Mutations in a nanobody designed against an XRE family transcriptional regulator

The target is an XRE family transcriptional regulator from an unclassified Streptomyces.

Target sequence: MQTQRETTAEARALRDTTEQSIAGIARFLQDTFSQRVVAFIAGIEDPKQVGKWCREQNAPRFDSEMRLRTAYQIFKFIESAENLHTARAWMIGMNPQLDDDSPLQAIASERYKEVMTAARAYLQGDL

Starting nanobody (VHH), numbered sequentially along the chain: EVQLVESGGGVVQPGGSLRLSCVASRINYKNYLMAWYRQTPGNQRDWLATIAYRGGTSYADSVKGRFTVSRDNAKNTVYLQMNSLRPEDTALYYCRDEFREYWGQGTLVTVSS

The predicted pose of the binder on its target:
Amino acid sequence: MQTQRETTAEARALRDTTEQSIAGIARFLQDTFSQRVVAFIAGIEDPKQVGKWCREQNAPRFDSEMRLRTAYQIFKFIESAENLHTARAWMIGMNPQLDDDSPLQAIASERYKEVMTAARAYLQGDL
Amino acid sequence: EVQLVESGGGVVQPGGSLRLSCVASRINYKNYLMAWYRQTPGNQRDWLATIAYRGGTSYADSVKGRFTVSRDNAKNTVYLQMNSLRPEDTALYYCRDEFREYWGQGTLVTVSS
């Protein structure tokens, strides 16, 4: 039951991430965390660039976009099984499966497989 | 429930330097993204600098080249080295955990002749 629910939730999170525009993702992450945290995730120095992405005045480079889309996907995966506050807390908290990095730090370092594995373990009750 | 404590503020002459510290009260606490802000009376807190756990930094244009943020991760401490201080740098200086949105209490910096 838990494995089937997680698989369905994971597939839904991927679909939602694919269908959402990068501007929409940037707006969501900015509202959920902050503009400076989005800049950190994206690996850019100037937080004002995040605002430009949100307003569709330009677009992030591919590597920044992948970091933001991964953050959105993981967030939606946890949120679908929990709630917004729990997903936010999980994304910023120290995670032993990630060498004591937060999921956001690991995503900024492009450790995508590790973060997805940690998210699955969390929802299975392993962590 | 973690407390951030700033220190190192004081009175300094124009052109002088100060080093501020921000220490977290909890040992098993990683300060993943830390920032310095300042506030003058009647104004909002202005962002100055940010430092990531692994050392990446960014700066507001108003302080770039004069201020340097650094950190000692073993001590959960972040520093702000302020050089070439000007009277307009007079403010309460705060550190902030940008992930968890915790603020310190602030430390006063006064630049006067």
């Amino acid at each position: 039951m838990q494995t089937q629910r997680e698989t369905t939730a994971e597939a839904r999170a991927l679909r939602d991430t694919t269908e959402q525009s990068i501007a929409g993702i940037a707006r969501f992450l900015q509202d959920t965390f902050s503009q400076r945290v989005v800049a950190f995730i994206a690996g850019i120095e100037d937080p004002k660039q995040v605002g430009k992405w949100c307003r569709e005045q330009n677009a992030p480079r591919f590597d920044s976009e992948m970091r933001l889309r991964t953050a959105y996907q993981i967030f939606k995966f946890i949120e679908s099984a929990e709630n917004l506050h729990t997903a936010r807390a999980w994304m910023i908290g120290m995670n032993p499966q990630l060498d004591d990095d937060s999921p956001l730090q690991a995503i900024a370092s492009e450790r995508y497989k590790e973060v997805m594995t940690a998210a699955r373990a969390y929802l299975q009750g392993d962590l | 429930e973690v407390q951030l404590v700033e220190s190192g503020g004081g009175v300094v002459q124009p052109g002088g330097s100060l080093r501020l510290s921000c220490v977290a009260s909890r040992i098993n606490y990683k300060n993943y993204l830390m920032a310095w802000y300042r506030q003058t009376p009647g104004n909002q807190r202005d962002w100055l600098a940010t430092i990531a756990y692994r050392g990446g930094t960014s700066y507001a244009d108003s302080v770039k080249g004069r201020f340097t943020v650094s950190r000692d991760n073993a001590k959960n401490t972040v520093y702000l080295q302020m050089n070439s201080l000007r009277p307009e740098d007079t403010a309460l200086y705060y550190c902030r955990d940008e992930f968890r949105e915790y603020w310190g209490q602030g430390t006063l910096v006064t630049v006067s002749s």

All structures and effects described here come from computational prediction, and none has been measured.

In trial 1, introducing Y32E into the starting design improves its predicted grip on the target. In the binder's CDR1 loop, Tyr32 rests against target Met94, Asp101 and Ser102 and hydrogen-bonds to the backbone of Asp100 and Ser102. Glu32 instead hydrogen-bonds to Ser102 alone. Elsewhere, binder Lys30 gains a salt bridge to target Asp101, binder Arg54 meets target Gln105, and binder Ser58 bonds to the backbone of target Glu45. Removing the ring may let these residues settle into place. Y32E is carried forward.

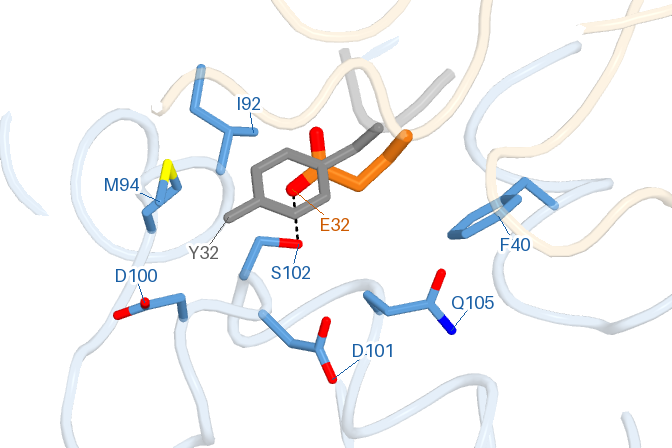
Y32E with target Met94, Asp100, Asp101 and Ser102, showing the old side chain in gray, the new one in orange and target residues in blue. In every panel, a dashed line is a polar contact in that particular model; the text goes by what most predictions agree on, which may be fewer bonds.

Trial 2 compares N28G/A52S with the best design so far, and the variant is predicted to be the poorer binder of the two. Binder position 28, in CDR1, grazes target Met94 either way, and position 52, in CDR2, stays against target Phe40. Binder Arg54 loses its packing with target Gln105. A hydroxyl may suit the aromatic surface less well, or glycine may loosen the loop.

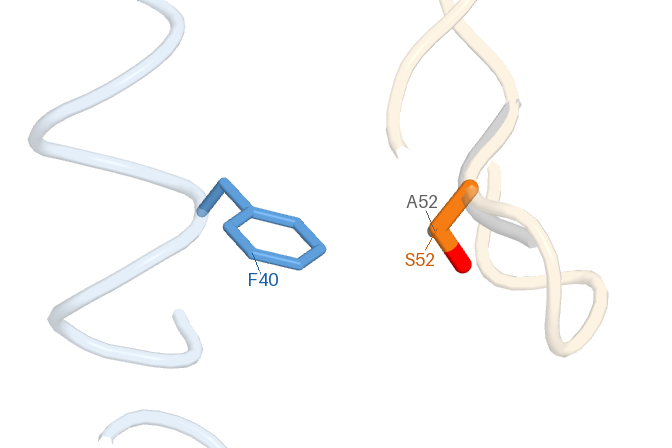
A52S beside target Phe40.

In trial 3, L33A renders the binder far weaker in predicted binding. Leu33, in CDR1, covers target Val37 and Phe40, whereas the alanine variant cannot be placed reliably on the target. A methyl group is probably too short to reach across this hydrophobic patch.

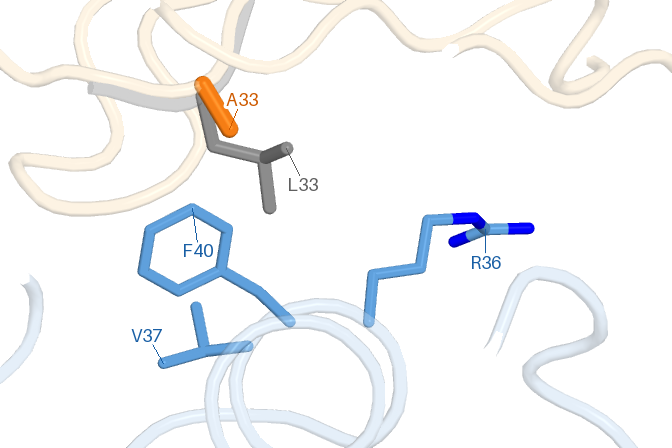
L33A laid onto the earlier design's pose, with target Arg36, Val37 and Phe40.

In trial 4, E32Y/R54G is predicted to weaken binding greatly. The mutations remove binder Glu32, which bonds to target Ser102, and CDR2 Arg54, which pairs with target Asp101 and lies against Gln105, though near the like charge of target Arg111. No dependable complex emerges. Tyr32 is compatible with an interface in the starting design, so losing the arginine probably accounts for the further damage.

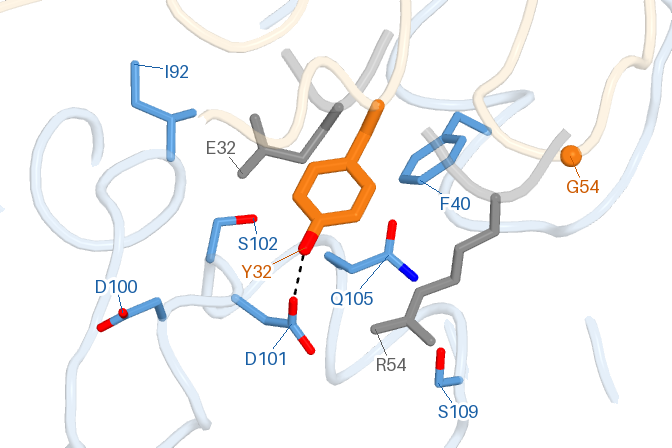
E32Y/R54G with target Asp100, Asp101, Ser102 and Gln105.

For the E32W/S58H variant of trial 5, the modelled interface binds far worse. Beforehand, binder Glu32 hydrogen-bonds to target Ser102, and CDR2 Ser58 to the backbone of target Glu45. Both replacements bring rings that may not fit these polar sites, but the variant's position is too uncertain to show a particular clash.

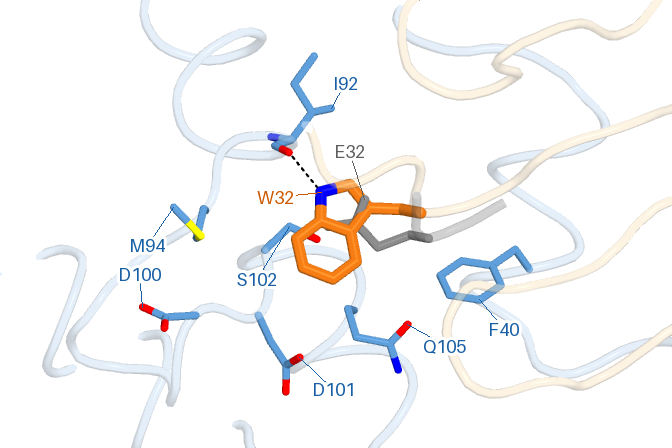
E32W with target Phe40, Ile92, Met94 and Ser102.

Adding N28W/E32K to the best design so far in trial 6 sharply loosens its predicted grip. Binder Asn28 only brushes target Met94, while binder Glu32 bonds to target Ser102, and the new contacts cannot be assigned with confidence. The charge reversal, the bulky tryptophan or both could be responsible.

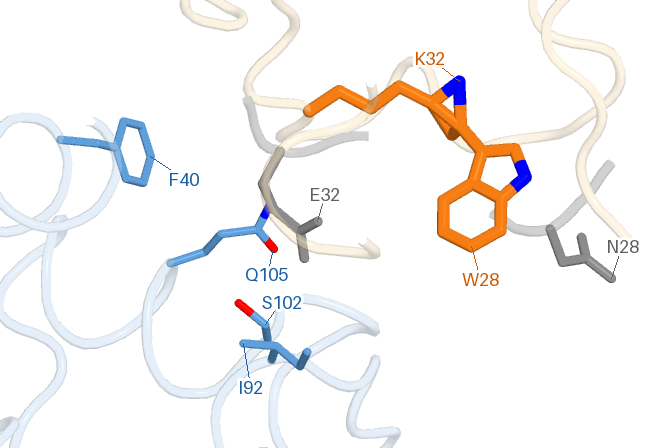
N28W/E32K with target Phe40, Ile92, Ser102 and Gln105.

Between the best design so far and the L33F/E101D variant of trial 7, the former is predicted to bind far better. Binder Leu33 sits on target Val37 and Phe40, and Glu101, in CDR3, forms a salt bridge with target Arg88. The variant has no trustworthy placement. Phenylalanine may crowd the patch, and aspartate, despite keeping the charge, may fall short of the arginine.

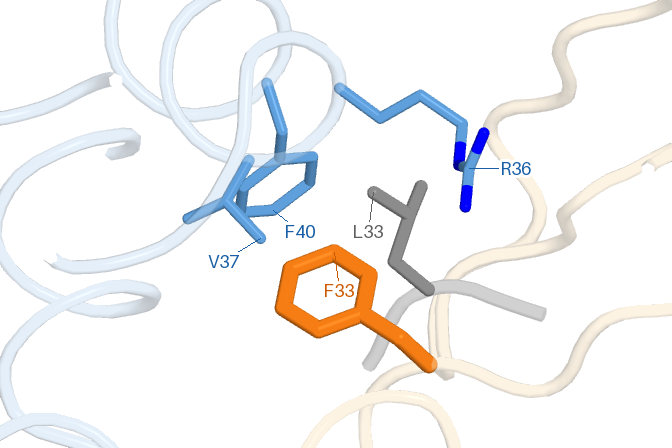
L33F with target Arg36, Val37 and Phe40.

In trial 8, K30E/F99L makes the binder much less potent in predicted binding. CDR1 Lys30 bonds to the backbone of target Asp99, lies against Asp100 and pairs with Asp101. Glu30 instead puts a negative charge near Asp101, as binder Glu32 now also does. CDR3 Phe99 contacts target Val37, Phe40, Ile92 and Leu104, but leucine reaches only Val37 and Phe40. Repulsion and incomplete hydrophobic filling plausibly both contribute.

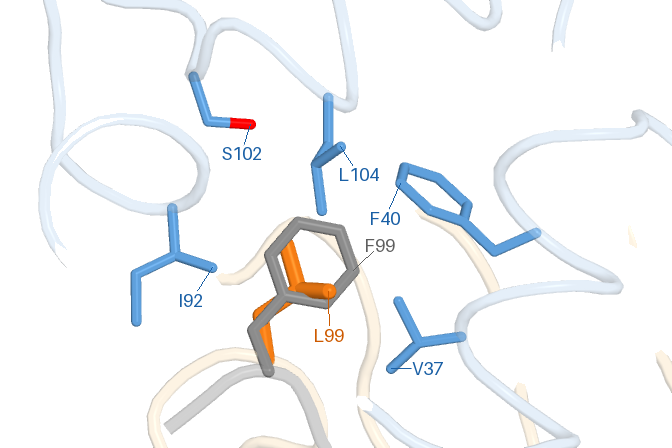
F99L with target Val37, Phe40, Ile92 and Leu104.

In trial 9, the computation predicts that K30Y/S58N weakens binding greatly. Binder Tyr30 rests on target Met94, giving up the lysine's contacts with the acidic target loop from Asp99 to Asp101. Binder Asn58 touches target Glu45 without the serine's hydrogen bond. A new bond from the backbone of binder Phe99 to target Arg88 apparently cannot offset these losses.

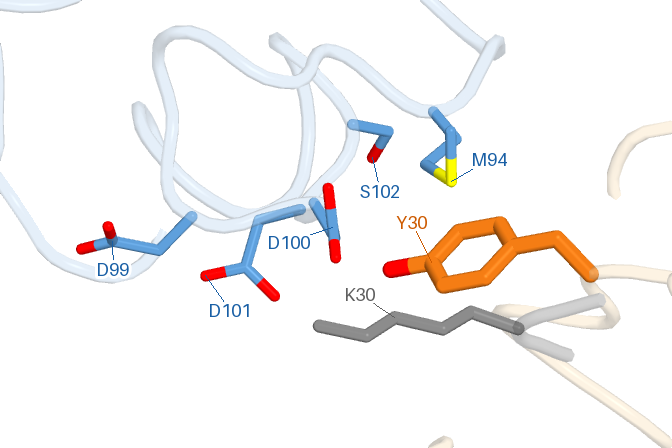
K30Y with target Met94, Asp99, Asp100 and Asp101.

With L33F/R100H in trial 10, the interface is expected to bind far worse. Binder Phe33 contacts target Arg36 and Phe40, where leucine covers Val37 and Phe40. CDR3 Arg100 bonds to the backbone of target Ile92, whereas histidine only skims that residue and its surroundings. The binder shifts: its Lys30 leaves target Asp100 and Asp101, and its Glu32 trades target Ser102 for Phe40. L33F is shared with trial 7, which suggests a poor fit, although neither trial isolates it.

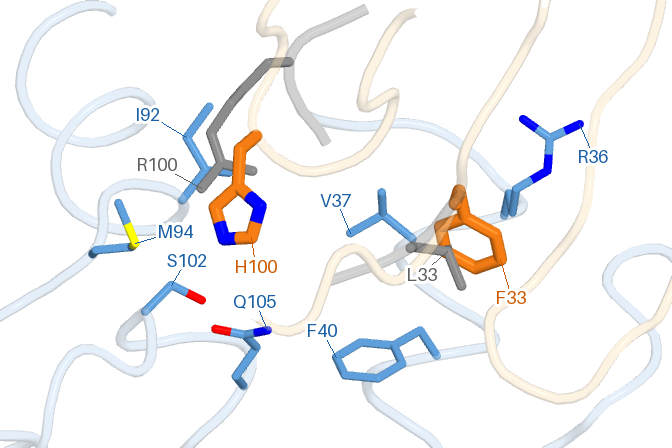
L33F/R100H with target Arg36, Val37, Phe40 and Ile92.

In trial 11, grafting L33Y/F99E onto the best design so far greatly loosens its computed hold. Binder Leu33 and Phe99 together cover target Val37 and Phe40, with Phe99 extending to Ile92 and Leu104. The variant's arrangement is unresolved, but placing a hydroxyl and a carboxylate on this nonpolar surface would probably strip them of water with little in return.

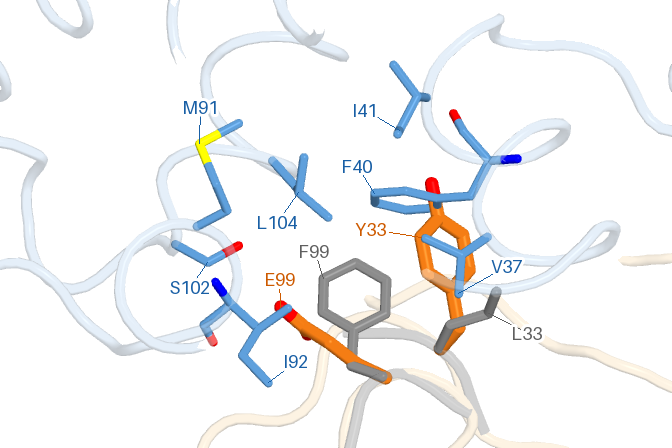
L33Y/F99E laid onto the earlier design's pose, with target Val37, Phe40, Ile92 and Leu104.

Trial 12 sets N28T/R100K against the best design so far, and the better predicted binder is the variant. Binder Thr28 grazes target Met94, as asparagine does. Binder Lys100 only brushes target Ile92, without the arginine's bond to its backbone. Meanwhile, binder Glu32 gains packing and a backbone hydrogen bond with target Ser102, despite nearing the like charge of Asp101. The benefit may therefore be indirect, and neither mutation can be credited alone. Both are carried forward.

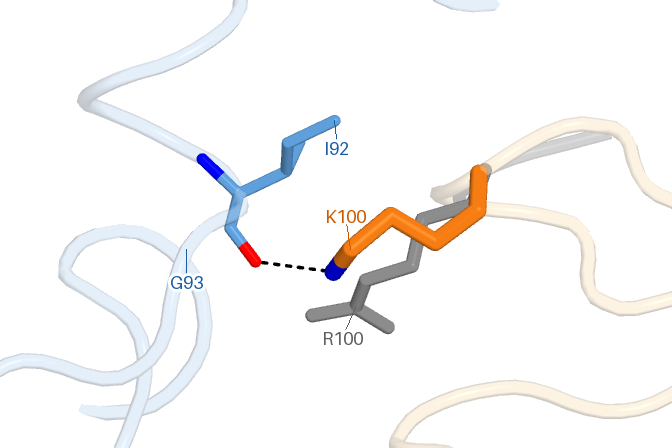
R100K with target Ile92 and Gly93.

In trial 13, Y29I/T50V leaves the binder with far lower predicted affinity. CDR1 Tyr29 lies against target Met94, and CDR2 Thr50 lightly touches target Arg36. The variant yields no reliable complex. Valine is close to threonine in size but lacks its hydroxyl, so lost polarity could matter, as could a change in loop shape from the branched isoleucine.

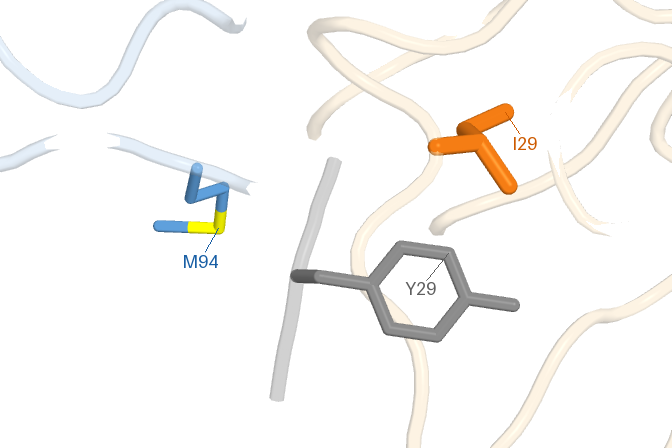
Y29I laid onto the earlier design's pose, with target Met94.

In trial 14, K100G is predicted to weaken binding. Binder Lys100 makes marginal contact with target Ile92, and glycine makes no lasting contact. So small a loss hardly explains the result. Glycine may make CDR3 more flexible right beside the hydrophobic anchor at binder Phe99.

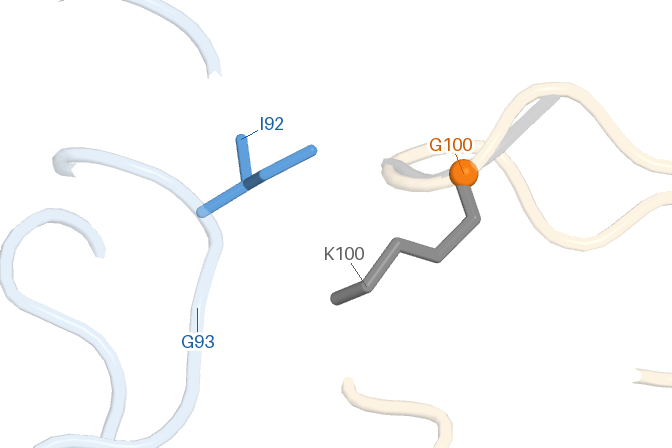
K100G with target Ile92 and Gly93.

For the T50I variant of trial 15, the computed interface binds far worse. Binder Ile50 presses against target Arg36, which threonine only grazes, and binder framework residue Trp47 loses contact with target Pro47. The larger nonpolar side chain may crowd the arginine and displace the neighbouring framework. More contact at one position need not help the whole interface.

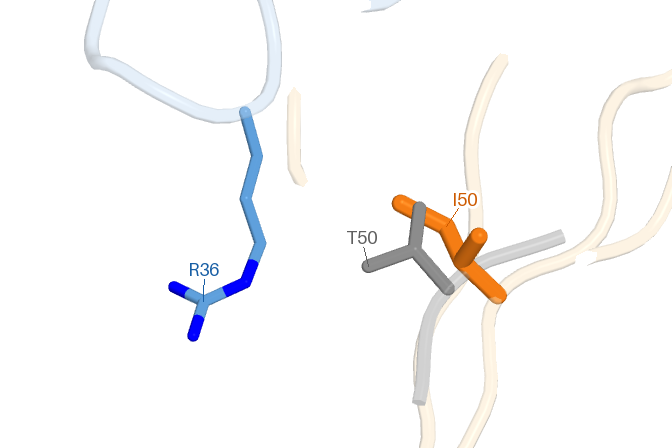
T50I beside target Arg36.

Introducing E98L/F99Y in trial 16 greatly loosens the predicted grip of the best design so far. CDR3 Glu98 forms a salt bridge with target Arg36, and binder Phe99 sits among target Val37, Phe40, Ile92 and Leu104. The variant cannot be positioned with any certainty. Leucine cannot supply the salt bridge, and the tyrosine hydroxyl may be costly to bury, so either could contribute.

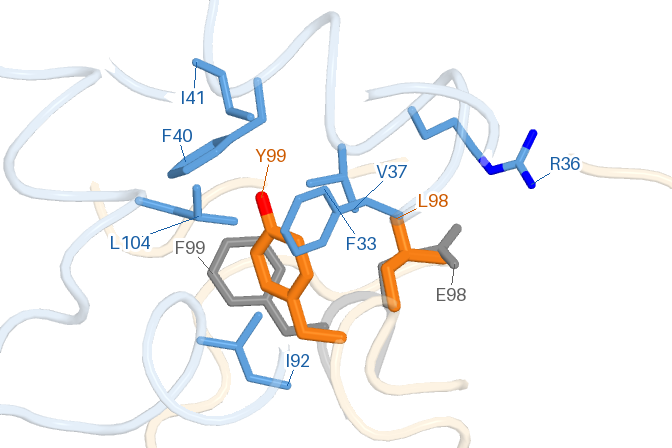
E98L/F99Y laid onto the earlier design's pose, with target Arg36, Val37, Phe40, Ile92 and Leu104.

Of the K30R/E32Y variant in trial 17 and the best design so far, the variant is the weaker predicted binder. Binder Arg30 preserves the lysine's contacts with target Asp100 and Asp101. Binder Tyr32 bonds to the backbone of target Asp100 and Ser102, but lacks the glutamate's bond to the Ser102 side chain and its contact with Gln105. Binder Tyr29 also leaves target Met94. The result agrees with trial 1 in favoring glutamate, though the arginine may play a part.

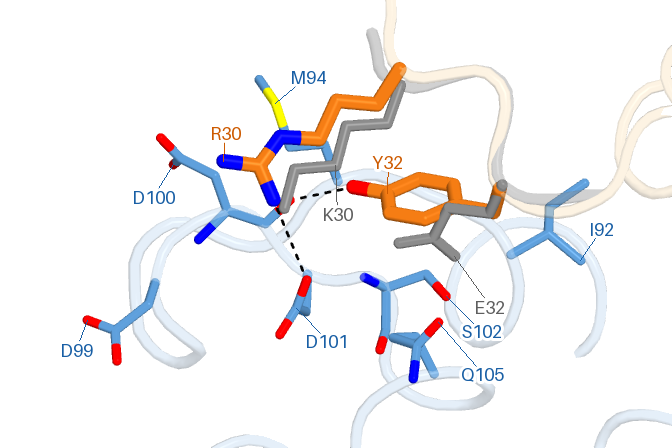
K30R/E32Y with target Asp100, Asp101, Ser102 and Gln105.

In trial 18, Y29N/N31L renders the binder more potent in predicted binding. In CDR1, Asn29 only brushes target Met94, against which the tyrosine rests, and position 31 has no persistent target contact before or after. The contacts do not explain the gain, which might reflect a change in the loop's preferred shape. Both mutations are kept.

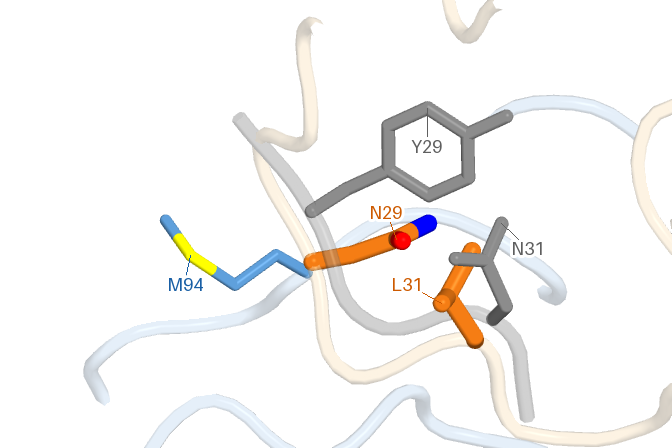
Y29N/N31L with target Met94.

The best design overall is that of trial 18. It carries N28T/Y29N/N31L/Y32E/R100K, has a confidently modelled interface and is predicted to bind far better than the starting design.

Final sequence: EVQLVESGGGVVQPGGSLRLSCVASRITNKLELMAWYRQTPGNQRDWLATIAYRGGTSYADSVKGRFTVSRDNAKNTVYLQMNSLRPEDTALYYCRDEFKEYWGQGTLVTVSS

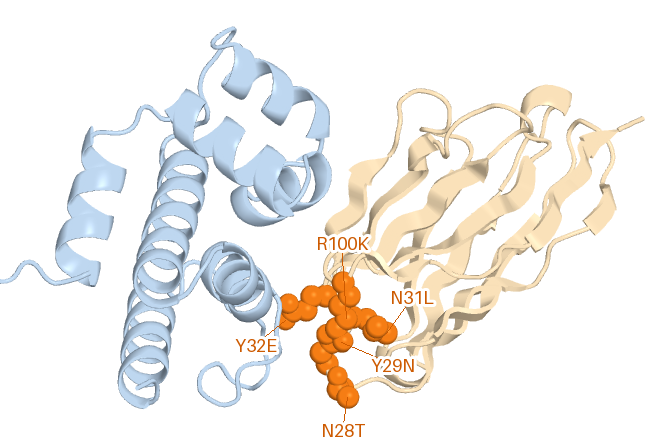
The whole final complex, with the target in pale blue, the binder in pale orange and the side chains that differ from the start as orange spheres.

Against this target, the predictions favor a closely fitted hydrophobic centre. Binder Leu33 and Phe99 cover target Val37 and Phe40, Phe99 also reaches target Ile92 and Leu104, and the small binder Ala52 adjoins Phe40. Complementary charges surround this centre: binder Lys30 and Arg54 pair with target Asp101, while binder Glu98, Glu101 and Asp61 pair with target Arg36, Arg88 and Lys48, respectively. Hydrogen bonds run from binder Glu32 to target Ser102 and from binder Ser58 to the backbone of target Glu45. Binder framework residues Tyr37 and Trp47 also contact target Arg36, although they, like Asp61, are untested.

The predictions favor glutamate at binder position 32 and threonine at 50, and they leave room for some changes at the peripheral positions 28, 29, 31 and 100. Single mutations argue against alanine at 33, isoleucine at 50 and glycine at 100. With less certainty, paired mutations argue against aromatic rings at 33, smaller or more polar side chains at 99, larger ones at 58, and removal of the charges at 30, 54 and 98.